Side-chain changes in a nanobody directed at a Thermoproteus DUF2175 protein

A lone tryptophan lies near the N-terminus of the target, a DUF2175 domain-containing protein from Thermoproteus, at a site made up of loops, strands and helices. The binder was a 125-residue nanobody. All structures and binding effects described here came from computation rather than experiment.

Target sequence: MKKWVCYVCGKDIVEGQMFTFTNKGPVHQACLQRAIAPKLYQSATDAALFELLSLANEGIVKIKSLEELIADEEAKRLAAEFRKSLEGFAARLTNKLVERIGA

Starting nanobody: QVQLQESGGGLVQAGGSLRLSCAASGHTFSNYEMGWFRQAPGKEREFVGAISYNGGYTSYADSVKDRFTISRDNAKNTVYLEMNNLKPEDTAVYYCAAVQGGWWYEDDEDEYDYWGQGTQVTVSS

Modelled complex:
Amino acid sequence: MKKWVCYVCGKDIVEGQMFTFTNKGPVHQACLQRAIAPKLYQSATDAALFELLSLANEGIVKIKSLEELIADEEAKRLAAEFRKSLEGFAARLTNKLVERIGA
Amino acid sequence: QVQLQESGGGLVQAGGSLRLSCAASGHTFSNYEMGWFRQAPGKEREFVGAISYNGGYTSYADSVKDRFTISRDNAKNTVYLEMNNLKPEDTAVYYCAAVQGGWWYEDDEDEYDYWGQGTQVTVSS
Repeated sequence: MKKWVCYVCGKDIVEGQMFTFTNKGPVHQACLQRAIAPKLYQSATDAALFELLSLANEGIVKIKSLEELIADEEAKRLAAEFRKSLEGFAARLTNKLVERIGA
Repeated sequence: QVQLQESGGGLVQAGGSLRLSCAASGHTFSNYEMGWFRQAPGKEREFVGAISYNGGYTSYADSVKDRFTISRDNAKNTVYLEMNNLKPEDTAVYYCAAVQGGWWYEDDEDEYDYWGQGTQVTVSS
């Protein structure tokens, strides 16, 4: 099973966990939240961006589990397209947060 | 919807260096994971290396580790492969590849949705 190493906690990131890539490396979403929490409390914009990132990652994990249940190939392809779109938005949100607060 | 074009290939003597570029058009690709693959004559395409969308994670095949470096400039929508201490066995067509979203197996070509047409690198002994 492929795994990443979280740059904050040093522990593995495995399938089913919410994570993102920052310019410092892969990171659990919860670990990122802890690392940047002081700055999130100082900015409604940054707090909202992190909440949007969290929403996207929750969707990504959920859609991955649902894709395994879908037998109709066209419907499964549609679910995968939706997941990939959310992954793209999660990356954009992470990049914007990093730009704003240096995470 | 991403179109990729490699450039920078050519003929180089063993021990030399080359820098390949992979330019993307159609969309900004600061949210795309990128990979480099190569295919030597008569062989299957093999993984060379990969870089995460923000450059924070890189991975390399053992055969090129410490000699090749992947970087990216998202403002220019370009990924680079810097190849040093080239050997005749590095002779191949080099391809860049992209996917929007995370990969778990960055060395698996099936993870990538978009591919360039390739650039030839020939290393003479």

Residues are numbered sequentially along each chain, not by an antibody scheme. Each variant was made from and compared with the parent sequence, the best design up to that point. The starting nanobody could not be placed on the target with confidence.

Carrying Y57V in CDR2, the binder formed a predicted interaction about as strong as that of the parent sequence. The valine lay against target Trp4, Phe21, Gly25 and Pro26, but the tyrosine had no reliable placement for comparison. The change was not kept.

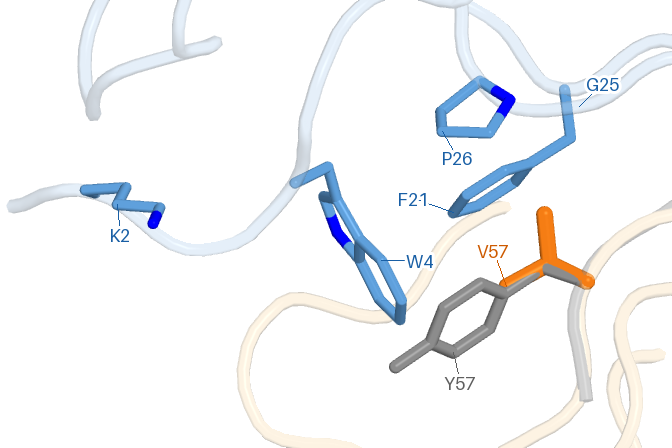
Y57V beside target Lys2, Trp4, Phe21, Gly25 and Pro26, with the old side chain gray, the new one orange and target residues blue, as in all close-ups. Only one of the repeated predictions is pictured each time, with dashes for its possible hydrogen bonds; the text counts only contacts that most of the models share.

Predicted engagement of the target by the N31R variant, altered in CDR1, waned. Neither the asparagine nor the arginine version settled into a dependable pose, so contacts offered no explanation. Binder Asn31 stayed.

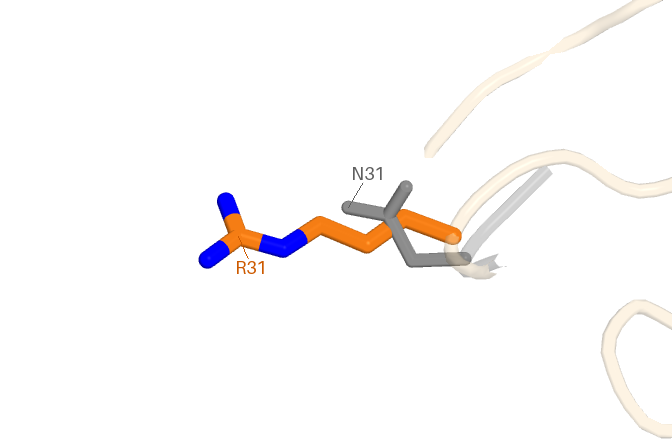
N31R, with no target residue near enough to be drawn.

S52M, in CDR2, was computed to be an affinity-enhancing change. The complex, previously ill-defined, now had the methionine resting on target Phe21. A flexible, nonpolar side chain probably covered this ring better than a small, polar serine could. The variant became the parent sequence.

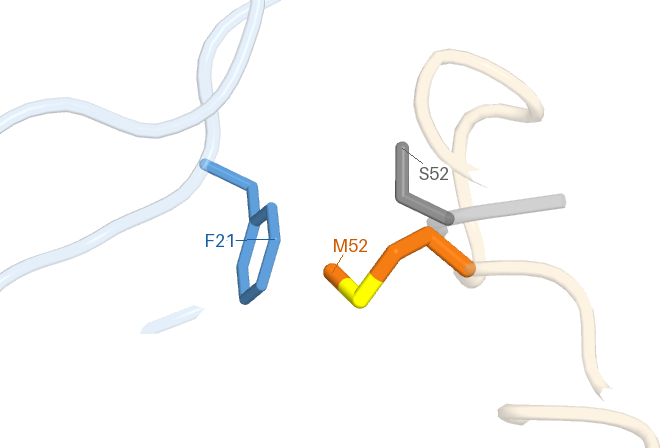
S52M beside target Phe21.

With Y53H in CDR2 and D107Y and D110N in CDR3, the modelled interaction was far weaker than that of the parent sequence. Binder Tyr53 had only grazed target Ala91 and Asn95, and neither aspartate had held a steady contact. The pose became uncertain for reasons these sparse contacts did not reveal, and the set was dropped.

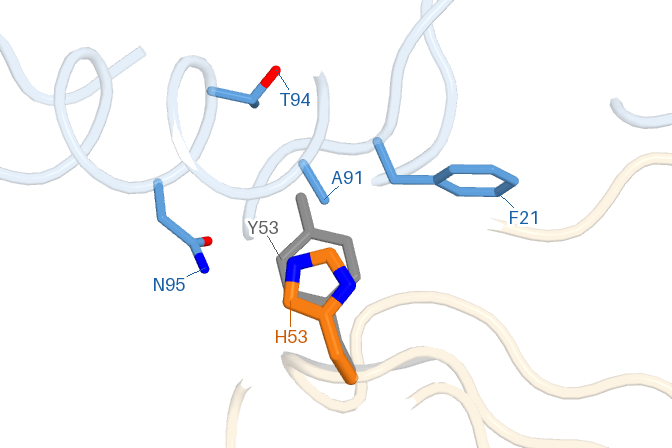
Y53H overlaid on the parent pose, near target Phe21, Ala91, Thr94 and Asn95.

Modelled engagement by the variant combining W103R, W104F and E106I in CDR3 intensified. Binder Trp103 had packed against target Phe19, Phe21, Glu87 and Ala91. The arginine still lay against Phe19 and Glu87, and added hydrogen bonds to the Phe19 backbone and target Asn57, so its polar tip may have satisfied groups that the indole had not. Binder Phe104 kept the tryptophan's contacts with target Trp4, Val14, Glu15 and Phe19, exchanging Lys64 for Ile13. Binder Ile106 packed against target Lys2, whereas the glutamate had just brushed Trp4. All three changes were carried forward, their separate shares unresolved by this comparison.

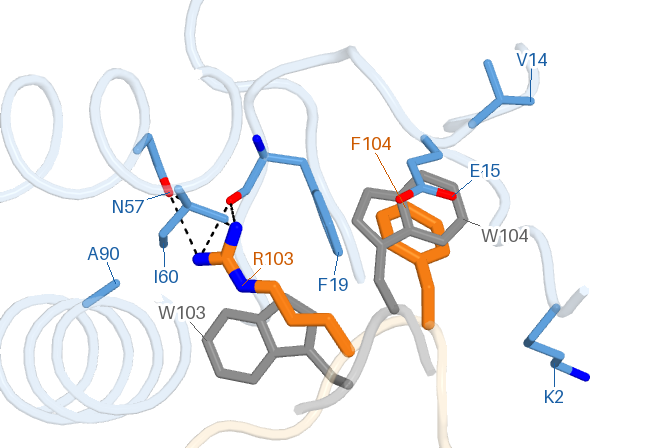
W104F and W103R among target Lys2, Val14, Glu15, Phe19, Asn57, Ile60 and Ala90.

G101A, in CDR3, was predicted to reduce affinity sharply. The glycine had lightly touched target Glu87 and Gly88, and with alanine no reliable pose remained. There may have been no room for even a methyl group, or the loop may have needed a backbone shape that favors glycine. The glycine was retained.

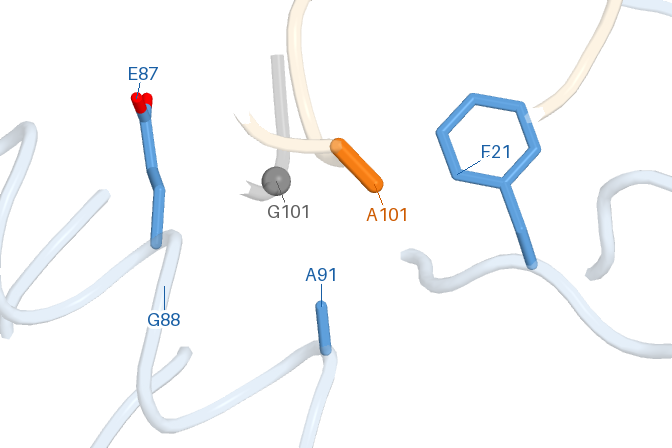
G101A near target Phe21, Glu87, Gly88 and Ala91.

Carrying Q100E in CDR3, the binder was predicted to interact more strongly than the parent sequence. The glutamine had skimmed target Lys84, Gly88 and Arg92, while the glutamate packed against Gly88 and Arg92 and formed a salt bridge with the latter. Because the side chains are similar in size, the new charge was the likely cause. Binder Asn31 also gained a hydrogen bond to target Asn95, and the change was adopted.

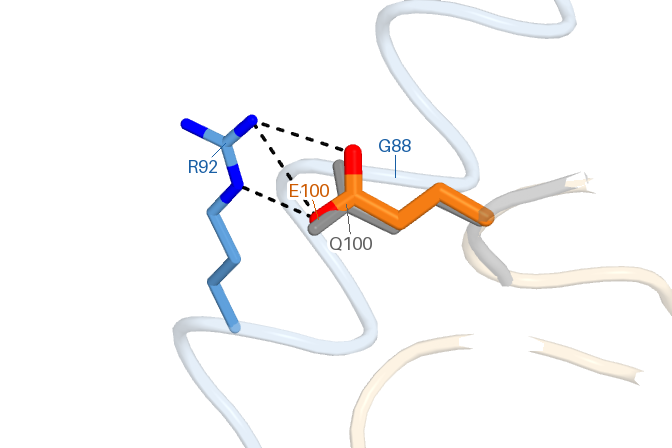
Q100E beside target Gly88 and Arg92.

Computed engagement declined for the variant with N54T and G55N in CDR2 and D110N in CDR3. Binder Asn54 had hydrogen-bonded to the target Phe21 backbone and to Asn95, whereas the threonine only packed against Thr22 and Asn23. Positions 55 and 110 remained marginal contacts. Binder Arg103 gained a salt bridge with target Glu87, but approached the like-charged Arg83 and lost its bonds to Phe19 and Asn57. The lost hydrogen bonds may have outweighed the gains, and the set was discarded.

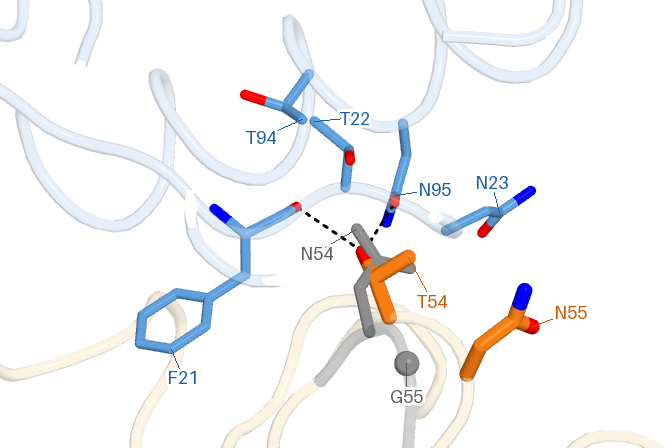
N54T and G55N near target Phe21, Thr22, Asn23, Thr94 and Asn95.

Together, N31F in CDR1 and Y105G and D107N in CDR3 lowered predicted affinity. The phenylalanine packed against target Ala91, Arg92 and Asn95 but could not reproduce the asparagine's hydrogen bond to Asn95. Glycine gave up binder Tyr105's hydrogen bond to target Glu15 and its packing on Glu15, Lys64 and Arg83. Binder Asn107 reached target Met1, while binder Arg103 again lost its hold on Phe19. Removal of the tyrosine was a plausible cause, though not an isolated one. None of the changes was kept.

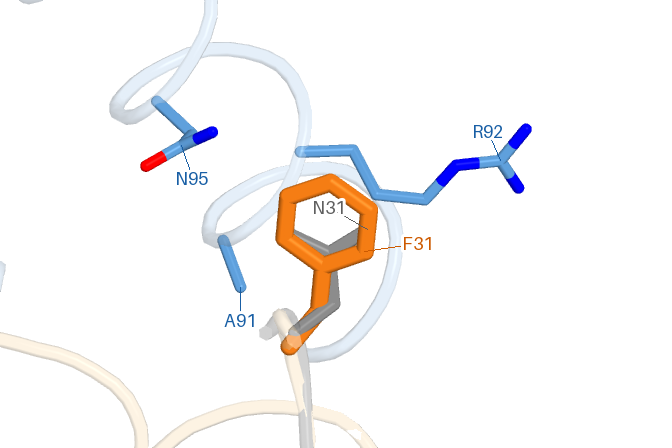
N31F beside target Ala91, Arg92 and Asn95.

With R103W alone, restoring the original CDR3 residue, the modelled interaction was weaker than that of the parent sequence. The tryptophan kept a backbone hydrogen bond to target Trp4 and packed against Trp4 and Phe21, but lacked the arginine's bonds to the Phe19 backbone and Asn57. Aromatic packing apparently did not compensate for them, and the arginine stayed.

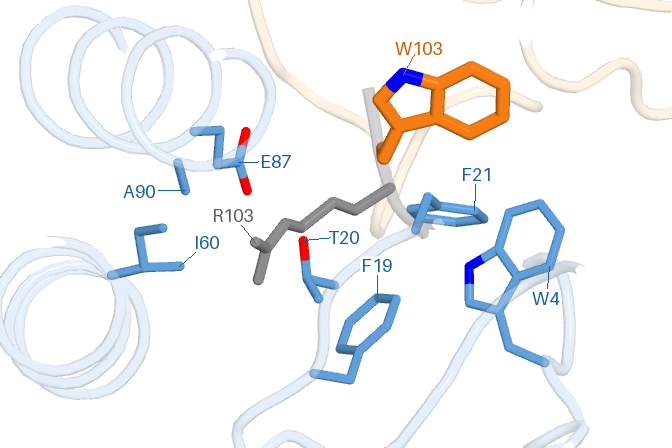
R103W among target Trp4, Phe19, Thr20, Phe21, Ile60, Glu87 and Ala90.

Predicted engagement by the variant bearing N54T in CDR2 and R103D and E111D in CDR3 diminished. The threonine preserved the hydrogen bond to target Asn95 but not that to the Phe21 backbone. Binder Asp103 exchanged the arginine's hydrogen bonds for a salt bridge with target Lys64, and sat near the like-charged Glu87. The shorter binder Asp111 lost the glutamate's salt bridge with target Arg83. Any of these losses could have contributed, and the parent sequence stood.

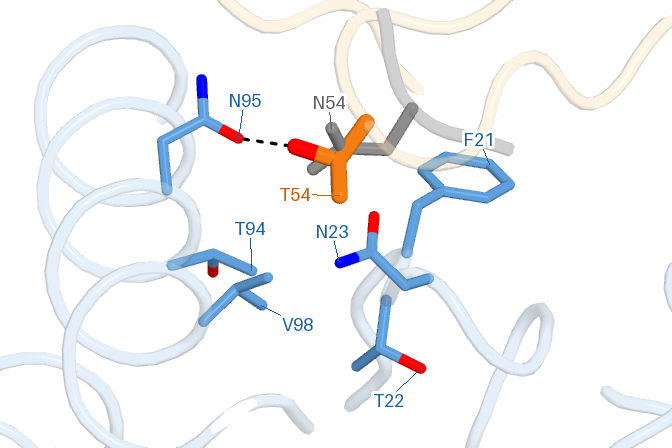
N54T near target Phe21, Thr22, Asn23, Thr94, Asn95 and Val98.

The CDR2 combination Y53S, N54T and Y57W enhanced computed affinity. The serine gave up binder Tyr53's packing on target Phe21 and Ala91, and the threonine touched Phe21 without the asparagine's hydrogen bonds. Binder Tyr57 had lain on target Gly25 and Pro26 and bonded to the Lys24 backbone. The larger tryptophan spread across Trp4, Phe21, Lys24, Gly25 and Pro26, and hydrogen-bonded to the Thr22 backbone. This broader coverage may have offset the neighboring losses, although the changes were not separated. The variant became the parent sequence.

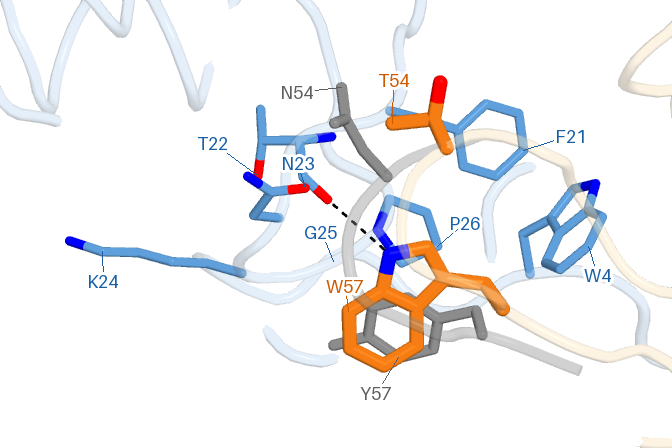
Y57W and N54T beside target Trp4, Phe21, Thr22, Asn23, Lys24, Gly25 and Pro26.

Carrying G101R in CDR3, the binder was expected to interact far more weakly than the parent sequence. The glycine had sat at the edge of target Lys84 and Glu87, and the arginine variant could not be placed reliably. As with alanine, crowding or backbone strain seemed likely, despite the nearby acidic residue. The change was rejected.

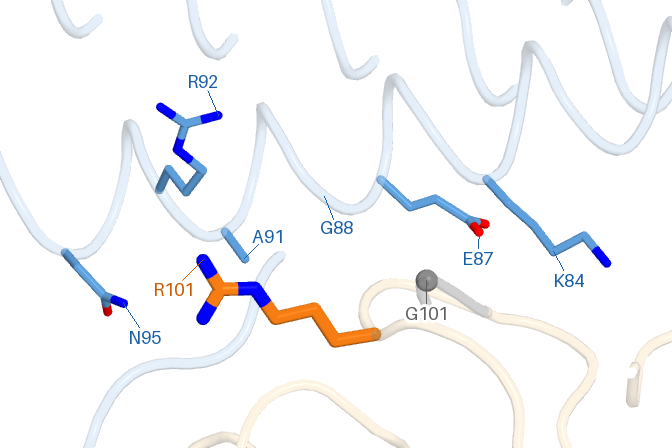
G101R overlaid on the parent pose, near target Lys84, Glu87, Gly88, Ala91, Arg92 and Asn95.

Modelled engagement by the variant with S59R in CDR2 and G102R and I106M in CDR3 fell steeply. Binder Ser59 had packed against target Trp4, which binder Ile106 touched lightly, and the backbone of binder Gly102 had hydrogen-bonded to target Glu87. No trustworthy pose survived. Bulky arginines may have crowded these close approaches, but no single change could be blamed, and all were dropped.

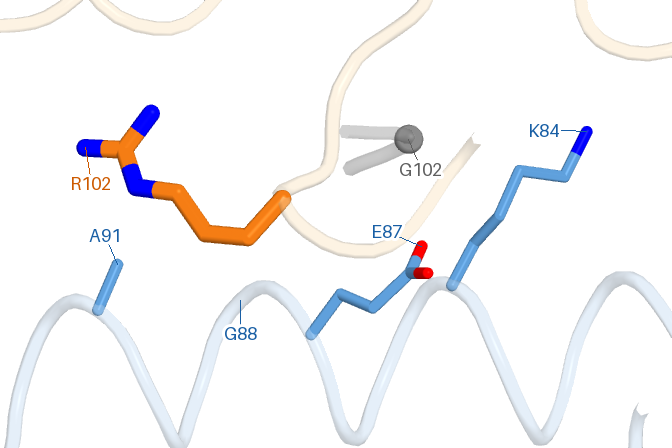
G102R overlaid on the parent pose, near target Lys84, Glu87, Gly88 and Ala91.

W57V, in CDR2, caused a large reduction in predicted affinity. The valine retained target Gly25 and Pro26 but lost Trp4, Phe21, Lys24 and the Thr22 hydrogen bond. Valine had matched tyrosine in the starting nanobody, so this result suggested a particular benefit from the broad, hydrogen-bonding indole in the later interface. The tryptophan was kept.

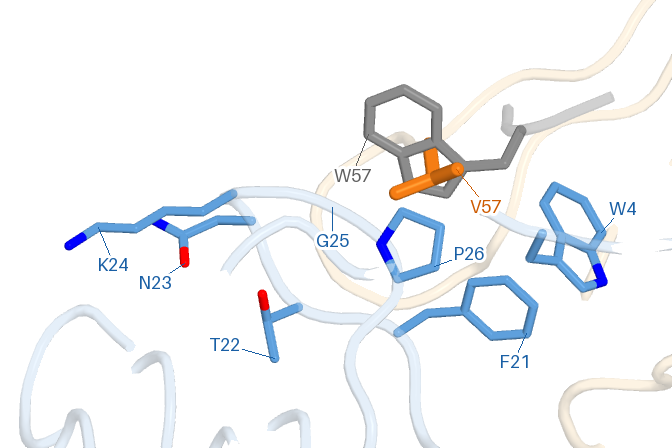
W57V beside target Trp4, Phe21, Thr22, Asn23, Lys24, Gly25 and Pro26.

With R103Y in CDR3, the computed interaction was much weaker than that of the parent sequence. The tyrosine packed against target Phe19, Phe21 and Glu87 as the arginine had, but made none of its hydrogen bonds to Trp4, Phe19 or Asn57. This again pointed to polar bonding as the arginine's advantage, and the change was not adopted.

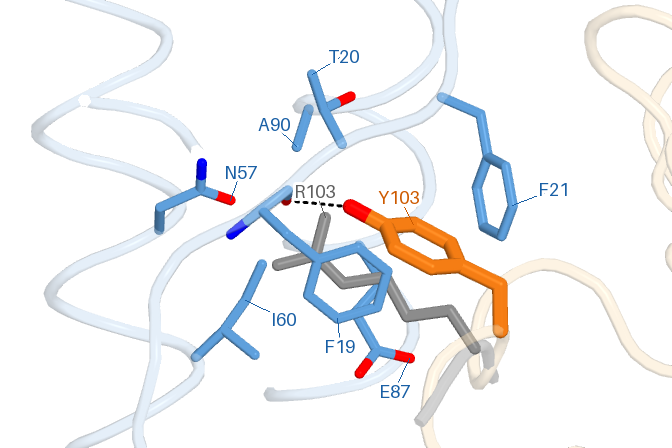
R103Y among target Phe19, Thr20, Phe21, Asn57, Ile60, Glu87 and Ala90.

The best design overall carried S52M, Y53S, N54T, Y57W, Q100E, W103R, W104F and E106I. It was predicted to bind far better than the starting nanobody, with moderate confidence in the modelled interface.

Final nanobody: QVQLQESGGGLVQAGGSLRLSCAASGHTFSNYEMGWFRQAPGKEREFVGAIMSTGGWTSYADSVKDRFTISRDNAKNTVYLEMNNLKPEDTAVYYCAAVEGGRFYIDDEDEYDYWGQGTQVTVSS

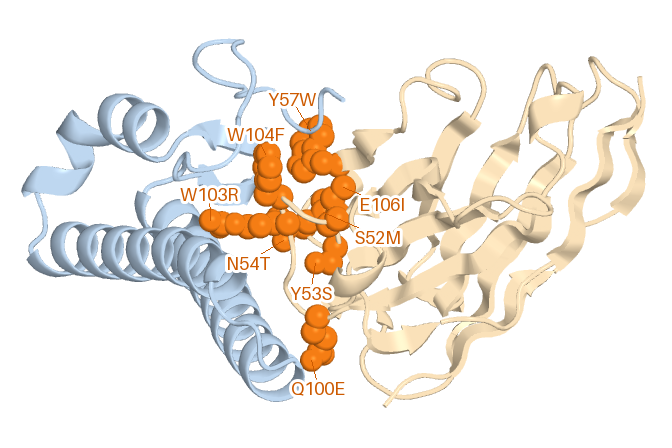
The final complex, with the target pale blue, the binder pale orange and side chains that differ from the start shown as orange spheres.

The predictions favored nonpolar cover for target Trp4 and Phe21, supplied by methionine at binder position 52 and by tryptophan at 57, which also reached the Lys24 to Pro26 segment. They favored arginine at binder position 103, donating hydrogen bonds to the target Phe19 backbone and Asn57. Beside it, aromatic residues at 104 and 105 lay against the target surface around Glu15, although neither was tested alone.

Acidic binder residues suited the basic rim of the site, with Asp107 pairing with target Lys3, Glu111 with Arg83 and Asp113 with Lys84. Glutamate was also favored at binder position 100, though its salt bridge with target Arg92 was not evident in the final model. The predictions argued against adding a side chain at binder Gly101, shrinking Trp57 to valine or replacing Arg103 with an aromatic residue. On the less direct evidence of combined changes, they also favored leaving binder Gly102 small and keeping negative charge away from position 103.